User: The target is bL17, a protein of the bacterial large ribosomal subunit. What is the site like, and how does the starting minibinder sit on it?

Target: MIKNTGHRKLGKTGSHRRAMLNNMATSIILHEQVETTVAKAKEVRRVVDNLVTLAKNGQNLQVKDTLKDKVAYKKLFEVLASRYEKRPGGFTRIYRAGKRPGDNAEVAIIKLVD

Starting binder: SEMEELFEKLEKLPVGGIKFEEGKESYYMLVRLSDDEFIILEVPKTVIPKEEYEKIYEEHKEFIKKVLKDDKELQKIALKALEEFIKLVKSQ

Predicted structure:
Amino acid sequence: MIKNTGHRKLGKTGSHRRAMLNNMATSIILHEQVETTVAKAKEVRRVVDNLVTLAKNGQNLQVKDTLKDKVAYKKLFEVLASRYEKRPGGFTRIYRAGKRPGDNAEVAIIKLVD
Amino acid sequence: SEMEELFEKLEKLPVGGIKFEEGKESYYMLVRLSDDEFIILEVPKTVIPKEEYEKIYEEHKEFIKKVLKDDKELQKIALKALEEFIKLVKSQ
């Protein structure tokens, strides 16, 4: 019996994707790296780069729209903004490691620059 | 960890740099694509029989062609390095 298809179709795809990307950005900020697909790594890199730029510019309210986790928020402003003060952009690195066994999606590790 | 050591070695390469590394259970070919993008290609030490080496070679070859489709100079260099890497791994 396959009756759950309706829940996944209407209007939720964009909102779900945005929440997934924000959660992944949060994880990167907290843990410095995440393993994911290449496609997702490229998307979330834009989110993380934007968050770091906003933090460097003191744009607290705009960061709060994306980054709800209080620990990640604190780390972004108190640690990462200082870490990247002299770096104009490109705050993440992507390591492409090929395909996972049993999965056709290309594996990538996205990591904050030291 | 072994992966963290590979990341550090990759980050020390110049852009376009290629290096072969031996891990505990695998051999690795490392390629730095840009300031912020890198490739790690793996061949397990337990690859048997020889036909599996050809399959791995072909998979890595296609991966390099895909990733470097817009940089033909580095693609050519990486493909040649892949041939040398596979030969070295087979010879142990």

Advisor: The site is mostly a β-strand surface rich in basic side chains. The binder's third strand pairs with the backbone of target Ile94 and Arg96. Its first helix covers target Tyr95, and its second lies over target Arg96. All structures and effects on binding here are computed predictions, not measurements.

User: Take the starting binder as the running best. What does tyrosine in place of its Glu11 do?

Advisor: Glu11, in the first helix, forms a salt bridge with target Arg93 and a hydrogen bond with target Tyr95. The swap is predicted to diminish binding. The mutant has no reliable placement, perhaps because a neutral ring cannot replace the charge pairing.

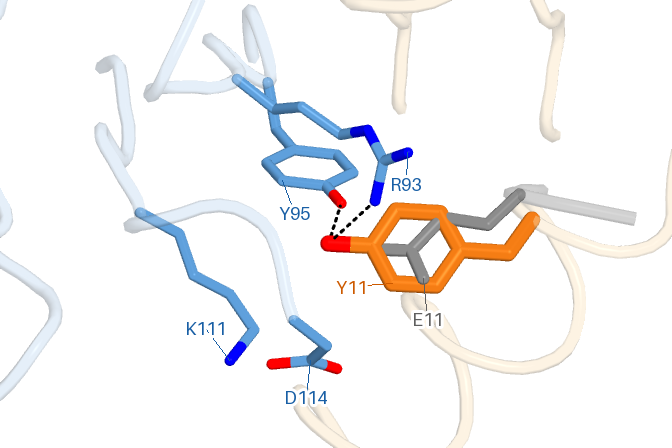
Tyrosine (orange) in place of binder Glu11 (gray), with target Arg93, Tyr95, Lys111 and Asp114 in blue. Dashes in these pictures mark polar contacts in a single prediction; only those that persist from model to model count as bonds in the text.

User: And glutamate in place of Asp35?

Advisor: This binder loop residue only grazes target Arg93. Predicted binding is essentially unchanged, so Asp35 stays. Glutamate brushes target Arg87 and Arg93, apparently too lightly to matter.

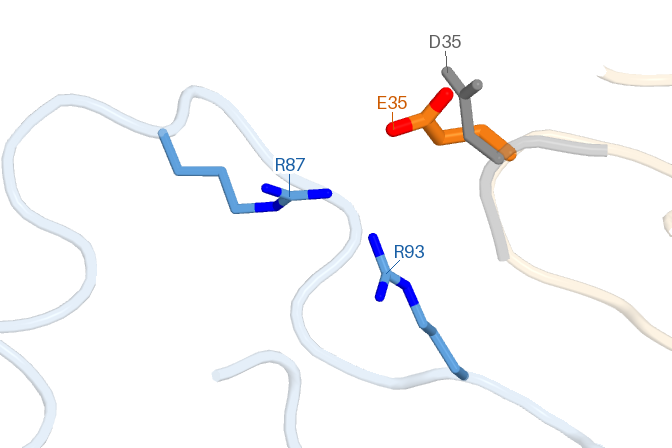
Glutamate in place of binder Asp35, with target Arg87 and Arg93.

User: What about tyrosine in place of Phe38?

Advisor: Phe38, in the binder's third strand, rests against target Arg93 and Tyr95 while its backbone pairs with target Ile94 and Arg96. Tyrosine is predicted to diminish binding. No dependable complex emerges; there may be no room or partner for the added hydroxyl.

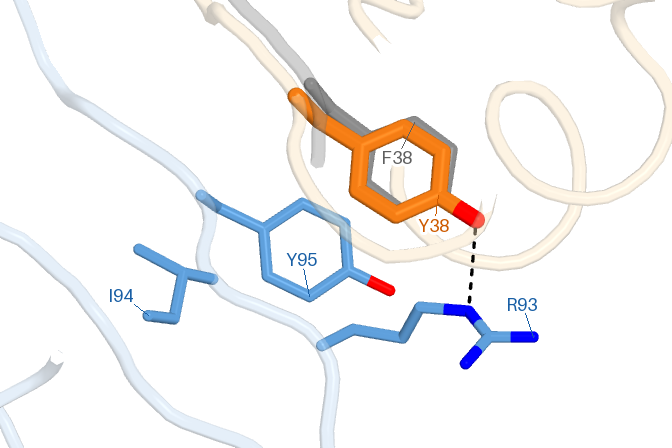
Tyrosine in place of binder Phe38, with target Arg93, Ile94 and Tyr95.

User: Tyrosine in place of Ile39?

Advisor: On the same strand, Ile39 just reaches target Arg96. This mutant is predicted to bind less well. Its position is uncertain, so crowding by the large ring is only a guess.

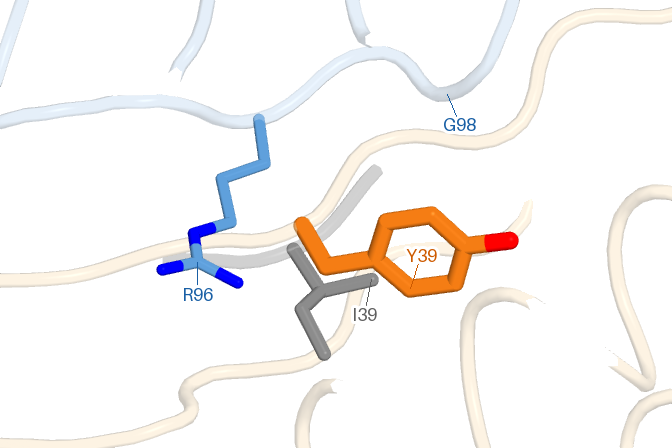
Tyrosine in place of binder Ile39, with target Arg96 and Gly98.

User: How about serine in place of Glu4, with valine in place of Glu37?

Advisor: Binder Glu4, in the first helix, skims target Gln33 and Lys111; Glu37, in the third strand, forms a salt bridge with target Arg45. Together the swaps are predicted to diminish binding, leaving no clear docking arrangement. Losing acids beside a basic surface could explain it, but neither swap is isolated.

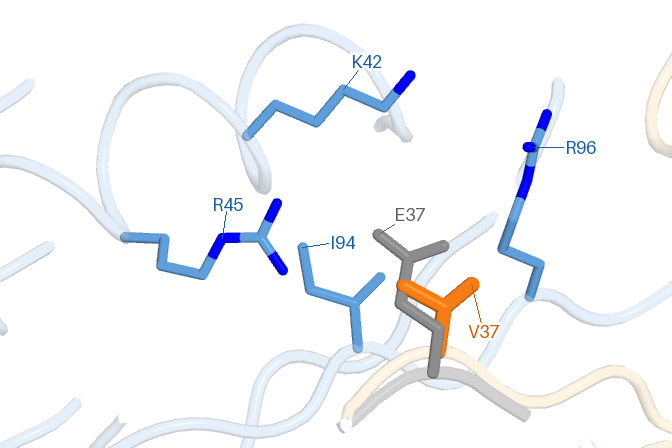
Valine in place of binder Glu37, with target Lys42, Arg45, Ile94 and Arg96.

User: And lysine in place of Glu11?

Advisor: That glutamate bonds to target Arg93 and Tyr95. Reversing its charge is predicted to diminish binding, and the binder cannot be placed with confidence. As with tyrosine, the missing carboxylate is a likely cause.

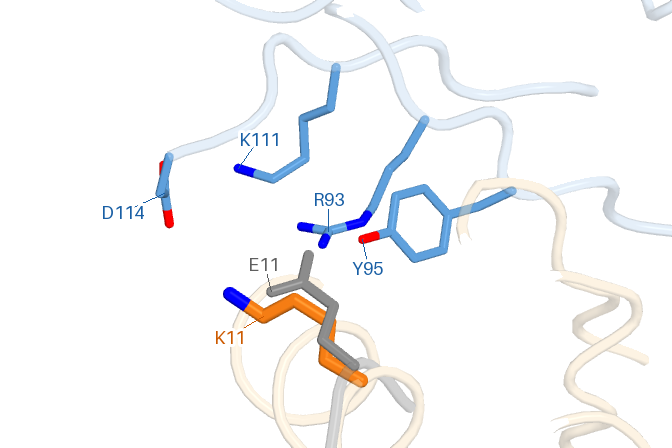
Lysine in place of binder Glu11, with target Arg93, Tyr95, Lys111 and Asp114.

User: What happens with arginine in place of Phe63?

Advisor: Phe63, in the binder's second helix, lies against target Arg96, Gly98 and Glu106. Arginine is predicted to boost binding greatly, and this mutant becomes the running best. Arg63 forms a salt bridge with target Glu106 and a hydrogen bond to the backbone of target Arg96, while binder Ile39 settles against that same target arginine. This patch probably suits a side chain that can satisfy its polar groups, which a phenyl ring merely covers.

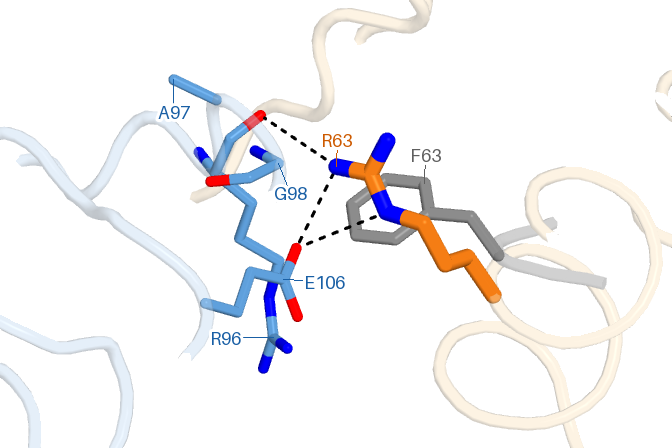
Arginine in place of binder Phe63, with target Arg96, Gly98 and Glu106.

User: Arginine in place of Glu37, plus aspartate in place of Glu59?

Advisor: Binder Glu37 now pairs with target Arg45 and Arg96, and Glu59, in the second helix, grazes target Lys99. The combination is predicted to diminish binding sharply. There is no trustworthy pose to inspect, though repulsion between arginines is plausible. The aspartate's share is unknown.

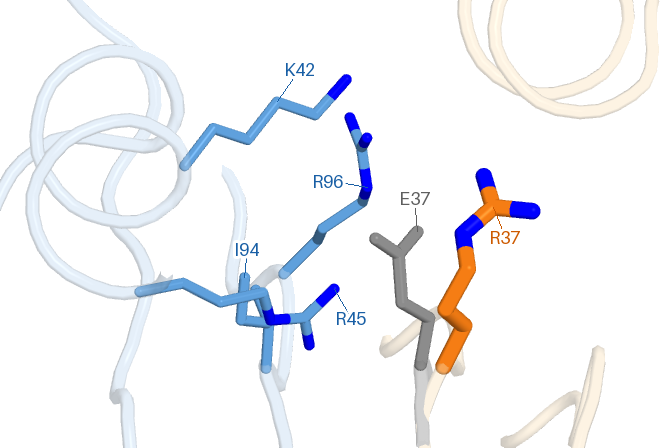
Arginine in place of binder Glu37, overlaid on the earlier design's pose, with target Arg45 and Arg96.

User: What about methionine in place of Ile39?

Advisor: In the running best, Ile39 leans on target Arg96. Methionine is predicted to boost binding and is carried forward. It touches that arginine only lightly, so the contacts do not explain the gain.

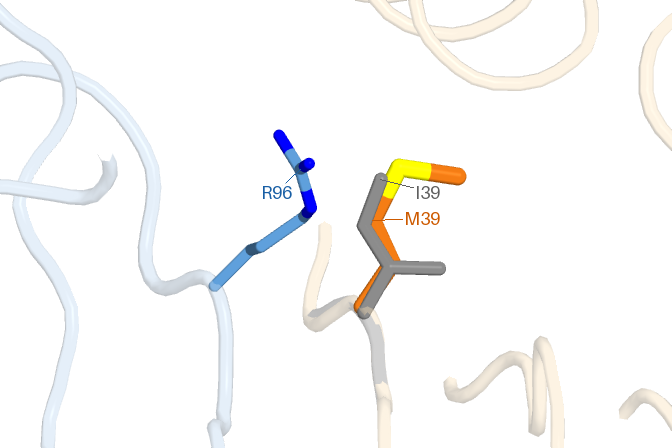
Methionine in place of binder Ile39, with target Arg96.

User: Histidine in place of Glu4, together with arginine in place of Glu37?

Advisor: These binder glutamates now form salt bridges with target Lys111 and Arg45, respectively. Replacing both is predicted to diminish binding greatly, with no convincing bound arrangement. Every mutant lacking Glu37 has fared worse, which suggests that its charge matters, although each carried another swap.

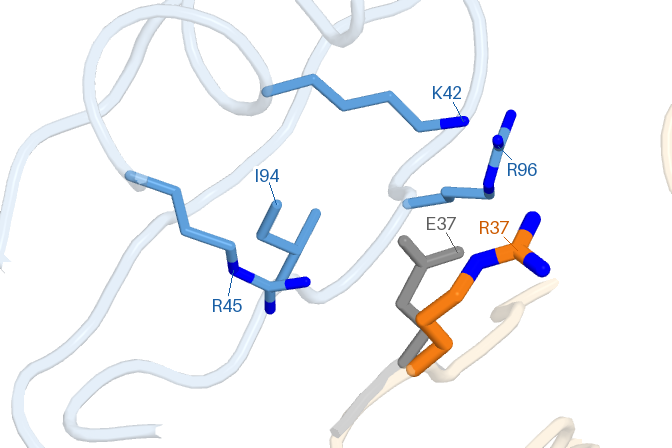
Arginine in place of binder Glu37, laid onto the earlier design's pose, with target Lys42, Arg45 and Arg96.

User: And tyrosine in place of Ile40?

Advisor: Ile40, in the binder's third strand, shares a backbone hydrogen bond with target Arg96. A large drop in binding is predicted. Yet tyrosine keeps that bond, adds one to target Gly98 and lies against target Arg96 and Ala97. Binder Met39 and Arg63 also gain contacts with target Arg96, while binder Glu4 loses its salt bridge to target Lys111. These changes do not readily explain the drop: added contacts need not mean a better design.

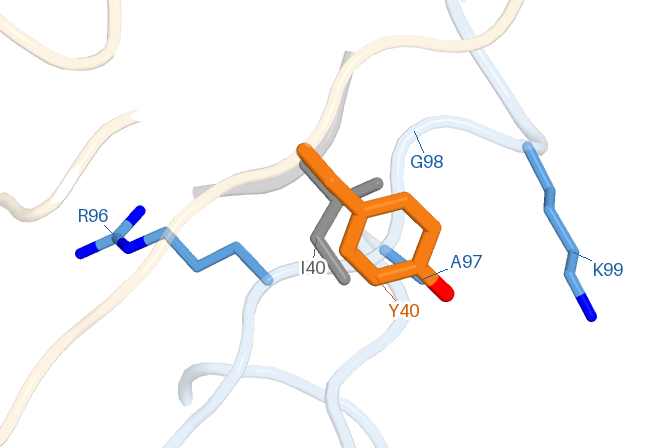
Tyrosine in place of binder Ile40, with target Arg96, Ala97 and Gly98.

User: Threonine in place of Arg63?

Advisor: Binder Arg63 holds the salt bridge to target Glu106. The swap is predicted to diminish binding steeply. Threonine hardly reaches the glutamate, suggesting that arginine's length and charge both count.

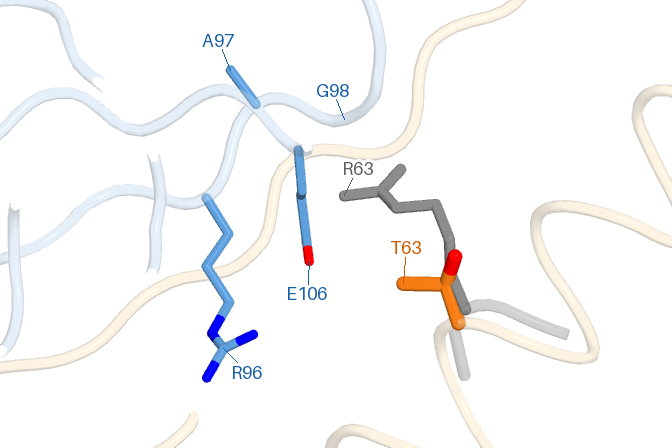
Threonine in place of binder Arg63, with target Arg96, Gly98 and Glu106.

User: How do alanine in place of Phe7 and valine in place of Asp36 fare together?

Advisor: Phe7, in the binder's first helix, covers target Tyr95, Ile109 and Lys111. Asp36, in a binder loop, makes backbone-mediated hydrogen bonds with target Arg45 and Ile94. The pair is predicted to diminish binding.

Alanine no longer reaches target Ile109, and valine keeps the bond to target Ile94 but simply rests against target Arg45. Binder Met3, Asp35 and Glu37 gain contacts, whereas Glu4 loses its salt bridge and Glu11 its hydrogen bond to target Tyr95. Either swap could be responsible.

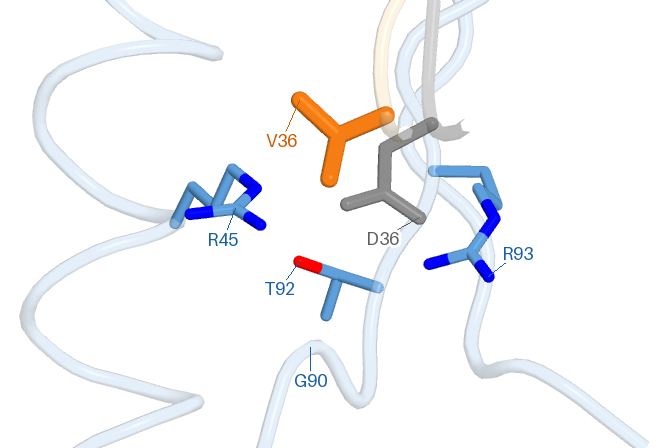
Valine in place of binder Asp36, with target Arg45, Thr92 and Arg93.

User: What about threonine in place of Arg63, with glutamate in place of Val67?

Advisor: In the binder's second helix, Arg63 pairs with target Glu106 and Val67 sits against target Arg96. These swaps are predicted to diminish binding greatly. Threonine hydrogen-bonds to target Glu106; the new glutamate forms salt bridges with target Lys42 and Arg96 but also approaches the like-charged Glu106. Binder Leu33 and Glu37 gain packing, while Glu4 and Asp36 lose polar contacts. Threonine alone already fared far worse, so the new bridges apparently cannot make up for the arginine.

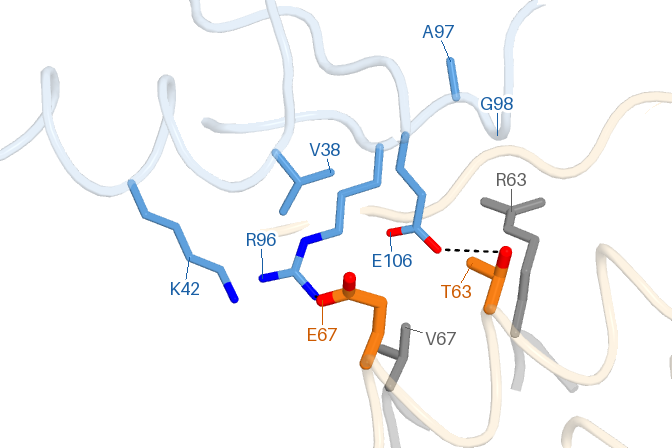
Glutamate in place of binder Val67 and threonine in place of Arg63, with target Lys42, Arg96 and Glu106.

User: Methionine in place of Phe7, with tyrosine in place of Glu59?

Advisor: Binder Phe7 contacts target Tyr95, Ile109 and Lys111, while binder Glu59 has no consistent partner. The combination is predicted to boost binding, and both swaps join the running best. Methionine retains target Tyr95 and Ile109; tyrosine lies along target Lys99 and hydrogen-bonds to its backbone. Binder Met3 now meets target Ile109, and binder Glu11 shifts its packing from target Arg93 to Tyr95 and adds a salt bridge to target Lys111. The gain could come from either helix, or both.

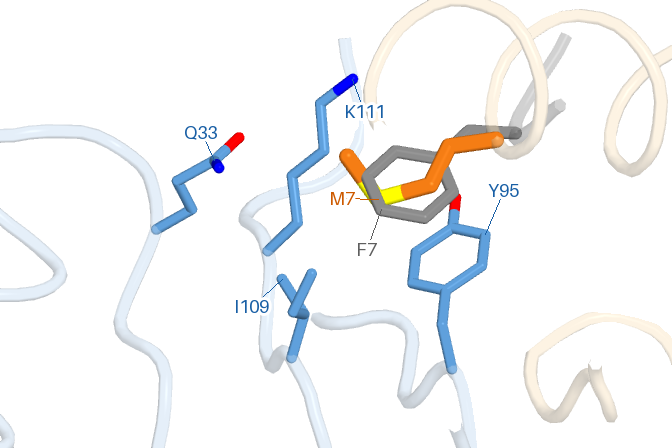
Methionine in place of binder Phe7, with target Tyr95, Ile109 and Lys111.

User: And leucine in place of Met7?

Advisor: Binder Met7 nestles against target Tyr95 and Ile109. Predicted binding holds steady, so methionine stays. Leucine touches the same residues, suggesting that either hydrophobic chain serves.

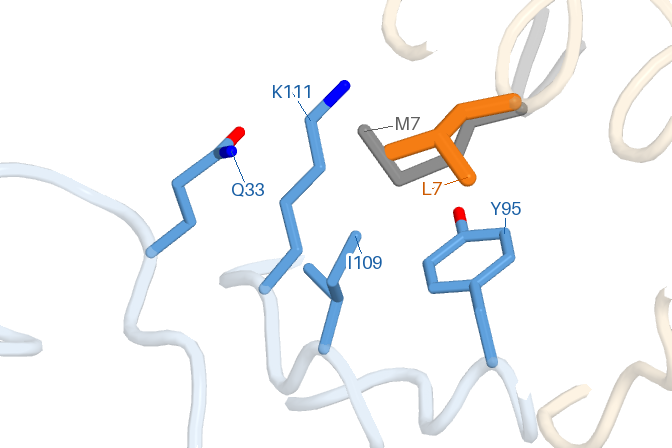
Leucine in place of binder Met7, with target Tyr95 and Ile109.

User: Glutamine in place of Asp35?

Advisor: Binder Asp35 still only brushes target Arg93. The swap is predicted to leave binding about the same and is not kept. Glutamine makes an equally faint contact, so charge seems unimportant here.

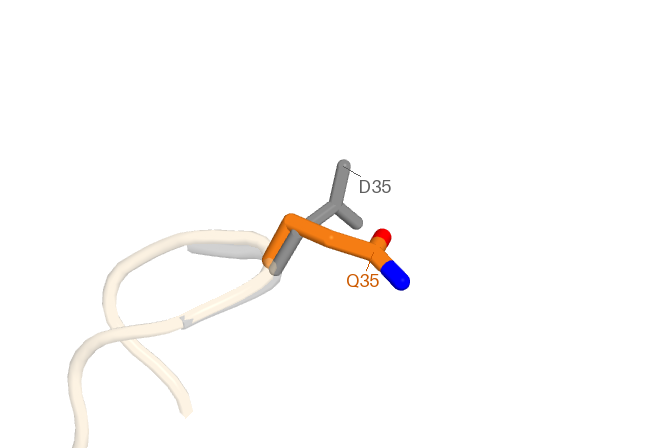
Glutamine in place of binder Asp35, with no target residue near enough to draw.

User: What does threonine in place of Glu4 do?

Advisor: Binder Glu4 now hydrogen-bonds to target Gln33. Little change in binding is expected, and the running best stands. Threonine finds no lasting partner, so that bond appears dispensable.

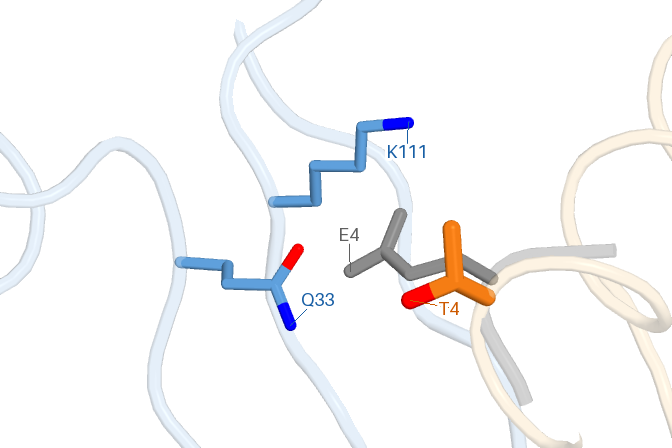
Threonine in place of binder Glu4, with target Gln33 and Lys111.

User: And proline in place of Glu11?

Advisor: Binder Glu11 bridges target Arg93 and Lys111 and hydrogen-bonds to target Tyr95, though it lies near the target's acidic Asp114. Proline is predicted to diminish binding. It only rests against target Arg93, while the backbone of binder Met7 picks up a bond to target Tyr95. The lost carboxylate again seems the likely cause, and proline may also strain the helix.

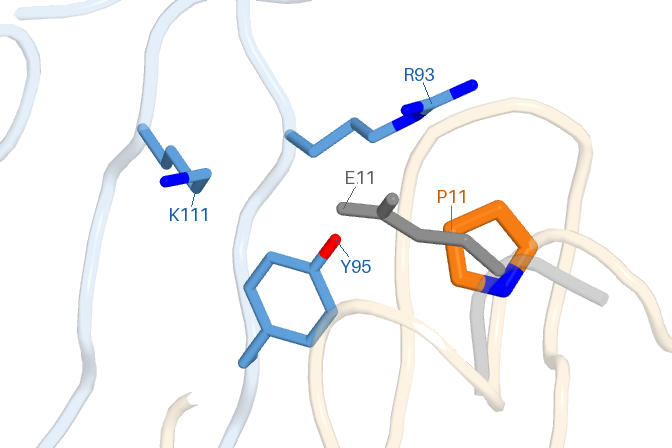
Proline in place of binder Glu11, with target Arg93, Tyr95 and Lys111.

User: Which design comes out best overall?

Advisor: The one carrying Met7, Met39, Tyr59 and Arg63. It is predicted to bind far better than the start, with a confidently modelled interface.

Final binder: SEMEELMEKLEKLPVGGIKFEEGKESYYMLVRLSDDEFMILEVPKTVIPKEEYEKIYEYHKERIKKVLKDDKELQKIALKALEEFIKLVKSQ

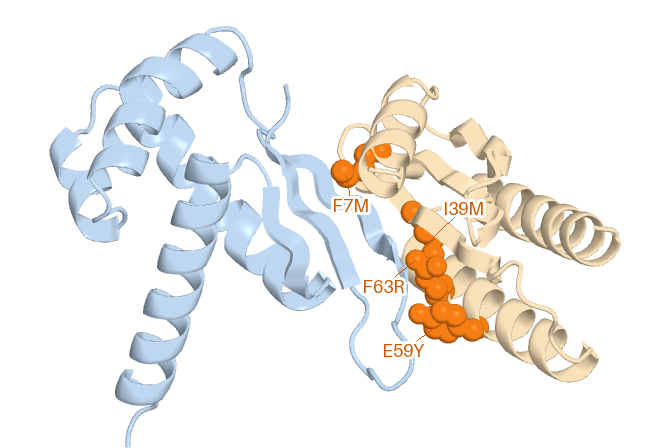
The final complex, with the target pale blue, the binder pale orange and side chains that differ from the start as orange spheres.

User: So what does this target want from a binder?

Advisor: The predictions favor a strand paired with target Ile94 and Arg96, carrying binder Phe38, Met39 and Ile40. They also favor matched charges around it: binder Arg63 reaching target Glu106, the largest gain; binder Glu11 facing target Arg93 and Lys111; and probably binder Glu37 facing target Arg45. Methionine or leucine at binder position 7 suits target Tyr95 and Ile109. Binder Tyr59 against target Lys99 may help, though its effect is not isolated. Binder positions 4 and 35 look more tolerant.

The predictions disfavor tyrosine at binder positions 38 to 40, a short neutral side chain at 63, losing the acid at 11 and, on the evidence of paired swaps, losing or reversing the charge at 37.